# A minibinder for a Sphingomonas gene transfer agent family protein

The starting design was a 73-residue helical minibinder that rested its second and third helices against a gene transfer agent family protein from Sphingomonas. No experiment underlies what follows: the structures and binding outcomes are all predictions.

Target sequence: MATPIGGVRFEAGGRTRSLRFTTNALCMAEEALDKRVIEIATELEMGVGVRTLRTLFWAGGDDQQATMAQVGDLIDEIGVRKATELALDAFAAAFPVTEGKGGGEANPQ

Starting binder: MSSKEFLEKYRKEIEELKEEAGGISGSEEDIPVLMKLFVKRLVEKGESPAVIIRKIRELRRALEALREEEDNQ

Predicted starting complex, target first:
């Protein structure tokens, strides 16, 4: 199984951390929120989802032993606005739009 | 890309989404309803999750730019 390579890095808790939505992280998030990935991404874009944001940082963070309270503390350190941007960037990295073949690289967006 | 450029890119779709949203919710500026309708259209067209995630981000920025200009001086 090939998981997407990618994610985002951020500074919190005195070290560089990462947020990466592997297949397993997405499954964890879907189970915890009882929502599909697209619903989760849409909710995050609507700006109403602090519980969703914390769940995503828990599921995709690089410390699977962290409690939800500890993840919330990390989000407080980063700021909700920046944390939301990081999560959206991590979603984009997890679902790259690539040609994958003989075509030149194109990024017309 | 500037938020203004995203607004111009999505102008026609925003107008269509507002018209449909107004018929359903009674408000053309209900961003949650507009986003859900947009996602529904993309899913029905068979767009991939990668494309959907990118486009909902672009649309949100376009809608925020539109609201800010209409609400602020």
């Amino acid at each position: 199984m090939a998981t997407p390579i990618g994610g985002v890095r951020f500074e919190a808790g005195g070290r560089t951390r990462s947020l990466r939505f592997t297949t397993n992280a997405l499954c964890m998030a879907e189970e915890a929120l009882d929502k599909r990935v697209i619903e989760i991404a849409t909710e995050l874009e609507m700006g109403v989802g602090v519980r969703t944001l914390r769940t995503l940082f828990w599921a995709g963070g690089d410390d699977q032993q962290a409690t939800m309270a500890q993840v919330g503390d990390l989000i407080d350190e980063i700021g909700v606005r920046k944390a939301t941007e990081l999560a959206l960037d991590a979603f984009a990295a997890a679902f790259p739009v690539t040609e994958g073949k003989g075509g030149g690289e194109a990024n017309p967006q | 890309m500037s938020s203004k450029e995203f607004l111009e890119k999505y102008r026609k779709e925003i107008e269509e989404l507002k018209e449909e949203a107004g018929g359903i919710s009674g408000s053309e500026e209900d961003i949650p309803v507009l986003m859900k309708l947009f996602v529904k259209r993309l899913v029905e067209k068979g767009e991939s999750p990668a494309v959907i995630i990118r486009k909902i981000r672009e649309l949100r920025r376009a809608l925020e730019a539109l609201r800010e200009e209409e609400d602020n001086q």

On binder helix 2, P32, M35 and K36 gathered around target M46, and V39 touched target T42. On helix 3, P49, A50, I52, I53 and R54 covered a hydrophobic patch formed by target I38, F91, F95 and V97. Further along, binder I56 lay against target A41 and E45, while binder R57 and R60 formed salt bridges with target D89 and E45, respectively.

Each variant was made from the incumbent, the best design up to that point, and compared with it. Replacements always refer to the binder.

## P49L+R57E

Binder P49 sat against target I38 and F95, while R57 touched target E45 and L88 and paired with D89. The two replacements were predicted to be damaging, and the variant had no reliable binding pose. A glutamate facing acidic residues would probably be repelled, though the leucine may also have contributed.

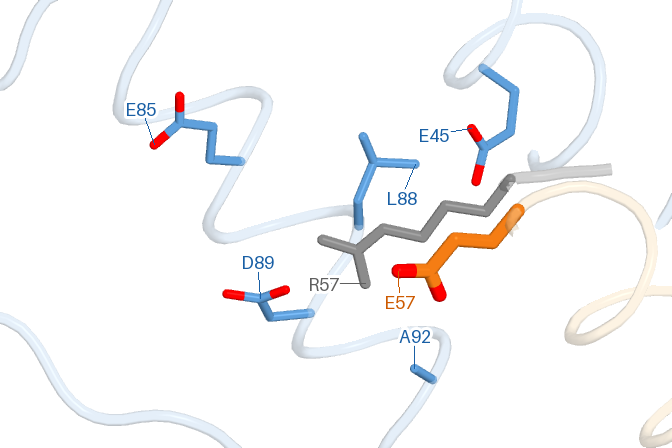
R57E is shown near target E45, E85, L88, D89 and A92, with the old side chain gray, the new one orange and target residues blue, as in the other close-ups. In every panel, a dashed line is a polar contact in that particular model; the text counts only contacts that most of the models share.

## E58D+E64K

Neither of these helix 3 glutamates had a consistent contact with the target. Replacing them was predicted to be damaging, and the binder could not be placed with confidence. The contacts do not explain this, although aspartate generally suits a helix less well than glutamate.

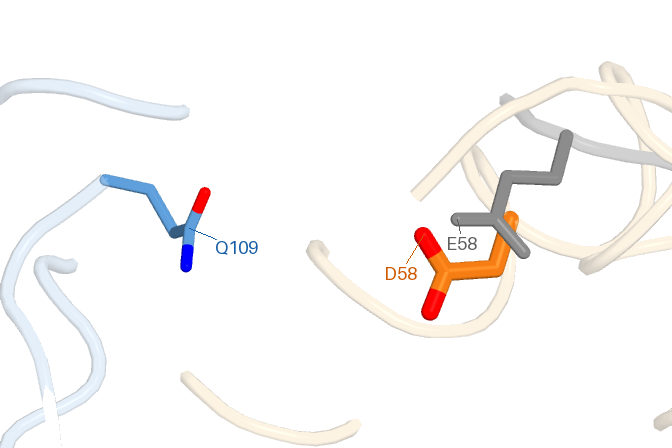
E58D is shown with target Q109.

## M35I+R54K+I56L

Binder M35 touched target M46, R54 lay on target V97, and I56 met target A41 and E45. This combination was predicted to be advantageous and became the incumbent.

Binder I35 now reached target E45 as well as M46, K54 kept the V97 contact, and L56 added T42, while binder R57 stopped packing against E45. Leucine branches farther from the backbone than isoleucine and may fit the target helix better, but the gain cannot be assigned to one replacement.

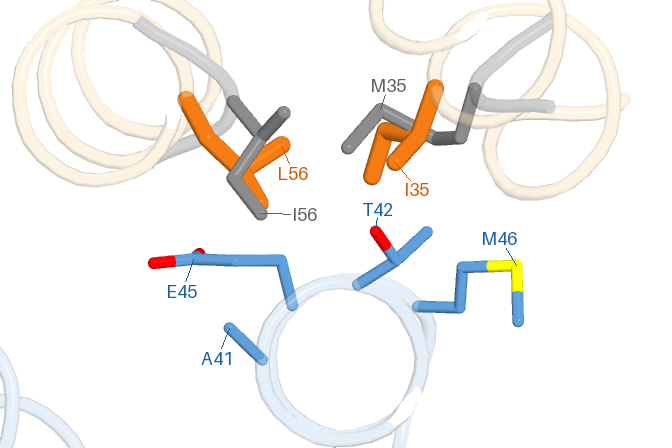
I56L and M35I are shown with target A41, T42, E45 and M46.

## P49N+R60K

Binder P49 rested on target I38 and F95, and R60 formed a salt bridge with target E45. The prediction for this pair was advantageous, so both joined the three earlier replacements in the incumbent.

Binder N49 kept the proline's partners. K60 still lay against target E45, but donated a hydrogen bond to its backbone in place of the salt bridge. That bond may anchor helix 3 more precisely, and asparagine may suit the start of the helix.

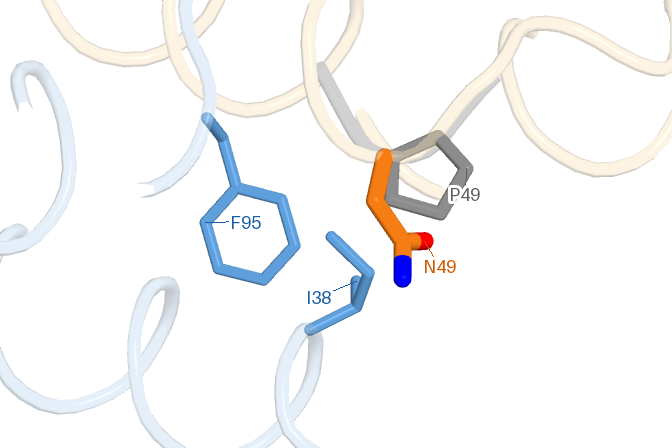
P49N is shown beside target I38 and F95.

## N49L+R57P

In the incumbent, N49 touched target I38 and F95, and R57 lay on target L88 and D89, with salt bridges to E85 and D89. The variant was predicted to be severely damaging, with no dependable pose. Proline removes the positive charge and tends to break a helix, which may have masked any effect of the leucine.

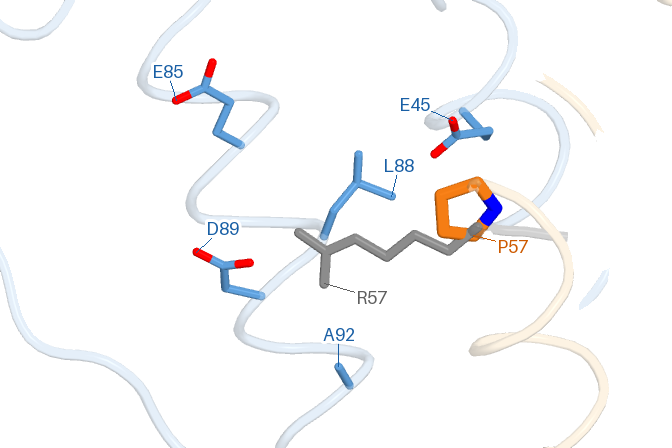
R57P is shown with target E45, E85, L88, D89 and A92.

## N49D+K60R

Binder N49 contacted target I38 and F95, while K60 held the hydrogen bond to the backbone of target E45. These modest replacements were predicted to be damaging.

Binder D49 kept the same neighbors. R60 touched target E45 without the backbone bond, and binder R57 gained a salt bridge to E45. Losing that bond, or putting a charge beside hydrophobic residues, could account for the decline.

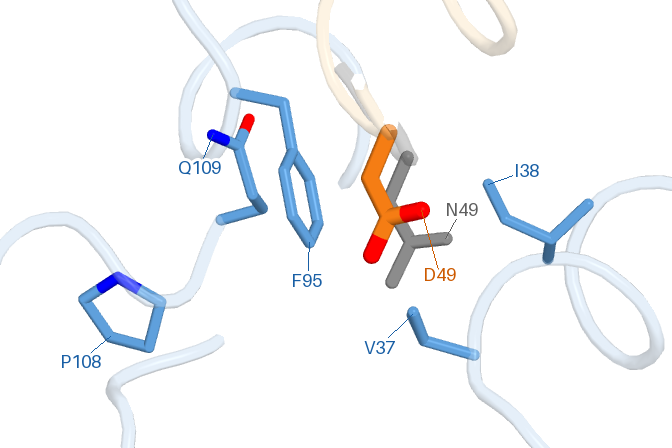
N49D is shown with target V37, I38, F95, P108 and Q109.

## A50K+I52V+K60L

Binder A50 lay against target F95 and V97, I52 against target I38, and K60 against target E45. Together the replacements were predicted to be highly damaging, and no convincing pose emerged. Lysine may crowd the alanine's site, valine offers I38 less surface, and a leucine side chain cannot donate a hydrogen bond.

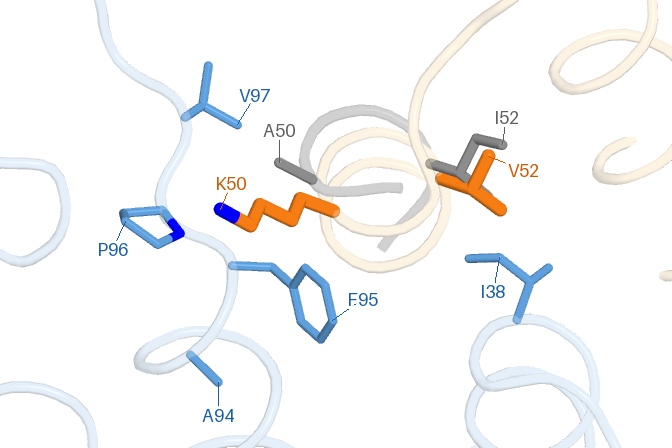
A50K and I52V are overlaid on the earlier design's pose, with target I38, A94, F95, P96 and V97.

## P32T+A50S+L56Y

Binder P32 touched target M46, A50 touched target F95 and V97, and L56 touched target T42 and E45. The predicted effect was strongly damaging, leaving the binder's position uncertain. All three replacements brought hydroxyl groups to packing sites, and tyrosine may also have been too bulky to lie against the target helix.

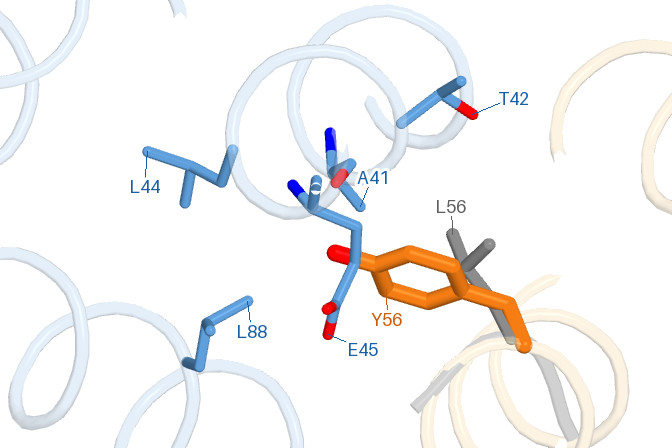
L56Y is overlaid on the earlier design's pose, with target A41, T42, L44, E45 and L88.

## P32I+R57N

Binder P32 rested on target M46, while R57 bridged target E85 and D89 and lay against L88. This variant was predicted to be very damaging and lacked a trustworthy pose. Asparagine is neutral and probably too short to reach the acidic pair. The isoleucine's share of the loss remained unknown.

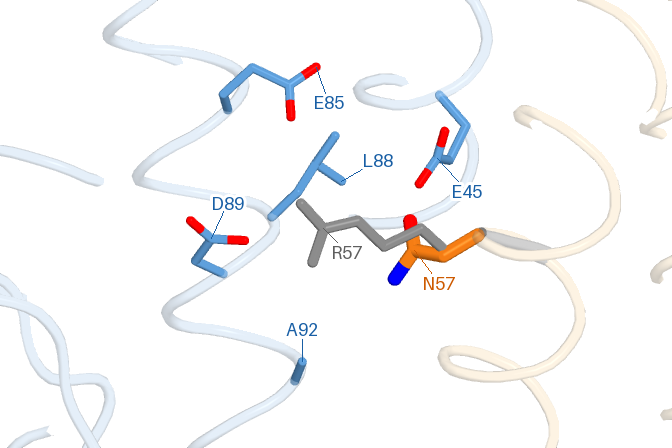
R57N is overlaid on the earlier design's pose, with target E45, E85, L88, D89 and A92.

## L56N+R57H

Binder L56 contacted target T42 and E45, next to R57 with its links to target E85, L88 and D89. A heavily damaging effect was predicted.

Binder N56 touched only target E45. H57 also turned to E45 and formed a hydrogen bond there, leaving E85, L88 and D89 behind. The new bond apparently could not make up for the lost salt bridges and hydrophobic packing.

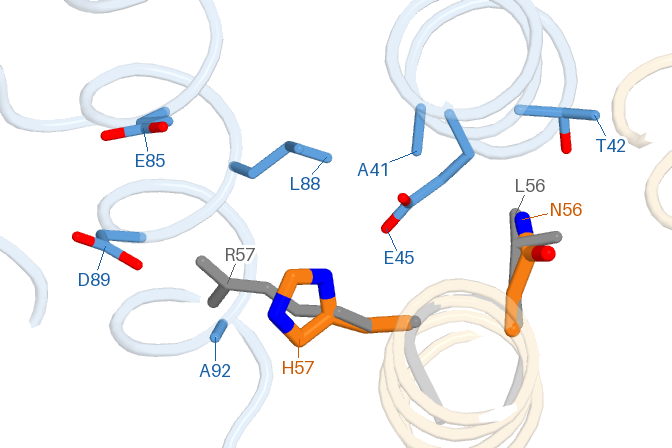
R57H and L56N are shown with target A41, T42, E45, E85, L88, D89 and A92.

## I35S+L56D+R57Y

Binder I35 lay on target M46, L56 on target T42 and E45, and R57 between target E85, L88 and D89. The set was predicted to be severely damaging, and no pose could be trusted. Serine offers little hydrophobic surface, aspartate brings a like charge near E45, and tyrosine cannot form the salt bridges. Any of these could have contributed.

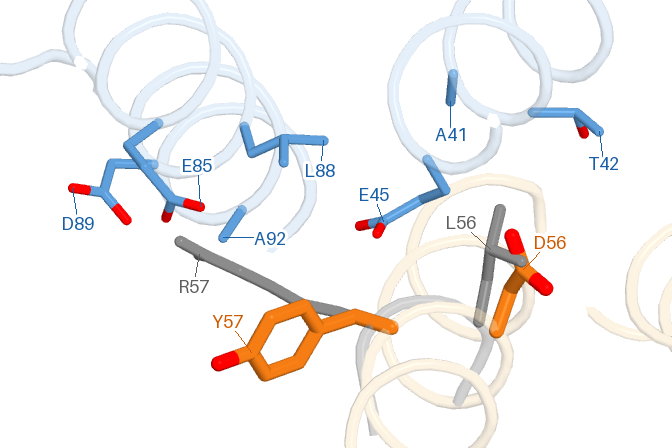
R57Y and L56D are overlaid on the earlier design's pose, with target A41, T42, E45, E85, L88, D89 and A92.

## I31A+L59F

Neither I31 on binder helix 2 nor L59 on helix 3 made a lasting contact with the target. The pair was predicted to be advantageous, and both were carried into the incumbent.

The new residues also made no steady target contact, so the interface offers no direct explanation. One smaller and one larger side chain might have adjusted how the binder's own helices pack.

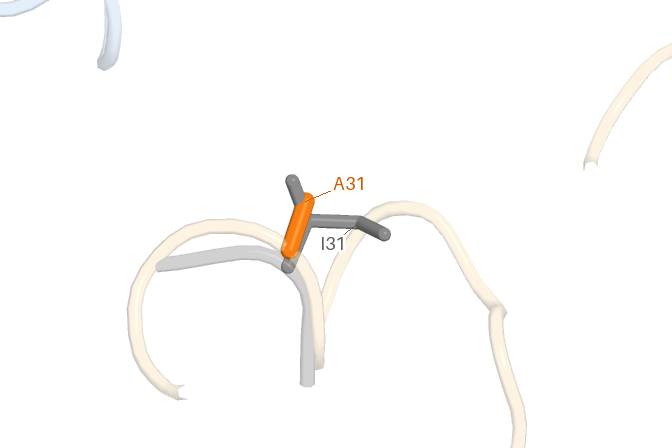
I31A is shown with no target residue close enough to draw.

## A50T+L56I

Binder A50 touched target F95 and V97, and L56 spanned target A41, T42 and E45. Exchanging them for side chains branched near the backbone was predicted to be strongly damaging.

Binder T50 kept both partners, but I56 retained only target E45. This fitted a preference for leucine at 56, although the starting isoleucine had reached A41, so the threonine may also have shifted the helix.

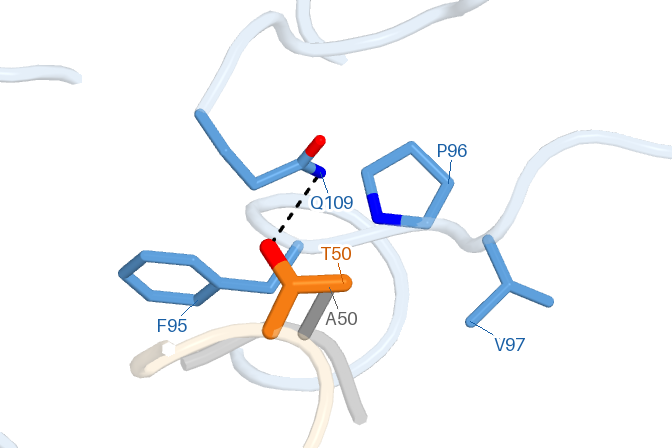
A50T is shown with target F95, P96, V97 and Q109.

## K36L+R57K

Binder K36 lay against target M46, while R57 touched target E45 and L88 and paired with E85 and D89. The variant was predicted to be highly damaging, with no well-defined pose. Lysine preserves the charge at 57 but lacks arginine's broad tip, which may be needed to engage both acids. K36L could equally have been responsible.

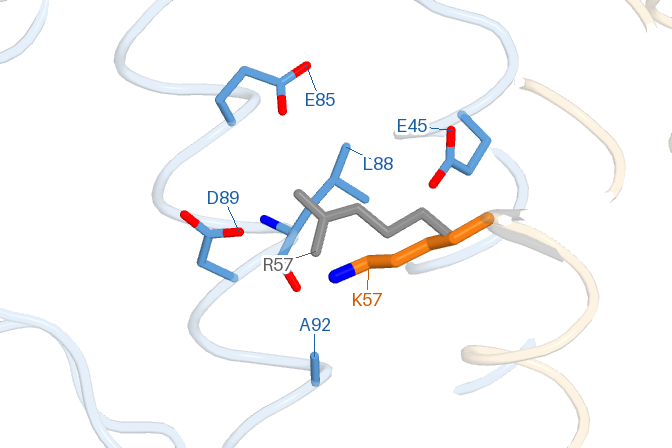
R57K is overlaid on the earlier design's pose, with target E45, E85, L88, D89 and A92.

## K36V+K60L

Binder K36 contacted target M46, and K60 bonded to the backbone of target E45. Making both hydrophobic was predicted to be very damaging, and the binder's placement became unreliable. The variant gave up the backbone bond's donor and two positive charges near an acidic target residue, either of which might explain the loss.

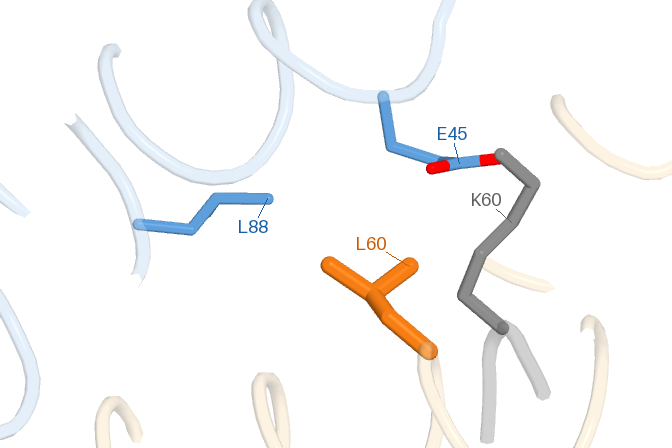
K60L is shown with target E45 and L88.

## N49S+V51T

Binder N49 met target I38 and F95, whereas V51 only grazed target V97. These replacements were predicted to be damaging.

Binder S49 kept target F95 but lost I38, and T51 remained marginal to the interface. Serine was probably too short to span both hydrophobic residues.

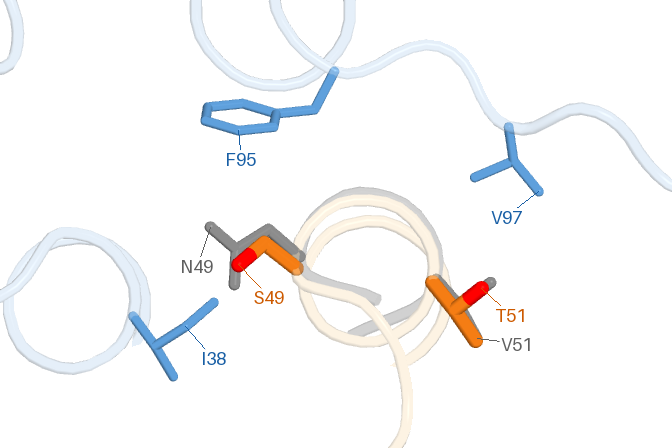
N49S and V51T are shown with target I38, F95 and V97.

## K54T+R57H

Binder K54 rested on target V97, and R57 contacted target E45, E85, L88 and D89. The prediction was damaging for this pair, and the incumbent stood.

Binder T54 still touched target V97. H57 again hydrogen-bonded to target E45 and lost the other partners, making the missing salt bridges the likelier cause. The decline was smaller than with L56N+R57H, consistent with L56 mattering too.

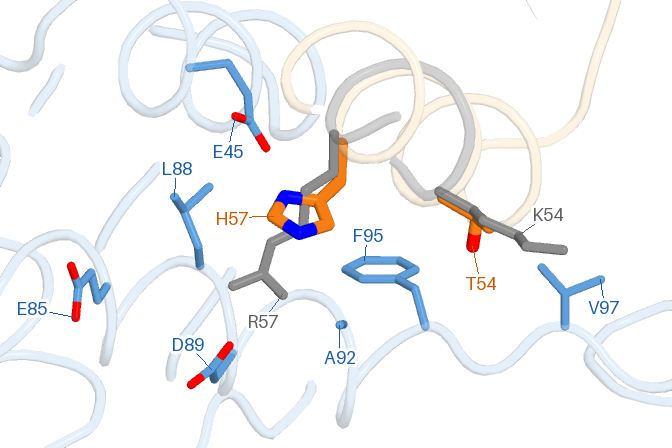
R57H and K54T are shown with target E45, E85, L88, D89, A92, F95 and V97.

## The final design

The best design carried I31A+M35I+P49N+R54K+I56L+L59F+R60K. It was predicted to bind far better than the start, with a confidently modelled interface that also included a salt bridge from binder R61 to target E85.

Final binder: MSSKEFLEKYRKEIEELKEEAGGISGSEEDAPVLIKLFVKRLVEKGESNAVIIKKLREFKRALEALREEEDNQ

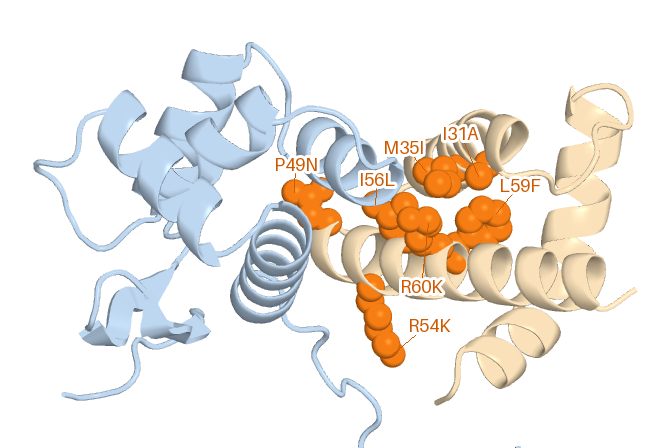
The final complex is shown with the target pale blue, the binder pale orange and the side chains that differ from the start as orange spheres.

## What this target wants from a binder

The predictions favored close packing on the target's hydrophobic patch, with positive side chains facing its acidic residues. Because every variant combined replacements, the preferences at single positions are inferences.

Over target I38, F91, F95 and V97, the favored arrangement was a neutral asparagine at binder 49, a small alanine at 50, isoleucines at 52 and 53, and lysine at 54. Leucine at 56 best covered target A41, T42 and E45, while binder P32, I35 and K36 enclosed target M46. Arginine at 57 engaged target E85 and D89, with binder R61 alongside, and lysine at 60 reached the backbone of target E45.

The predictions argued against replacing binder R57, even with lysine, since every variant that did so fared worse. They also disfavored hydrophobic residues at 36 and 60, anything larger than alanine at 50, and polar or aromatic residues at 56. Positions outside the interface deserved care as well, because replacements there moved predicted binding in both directions.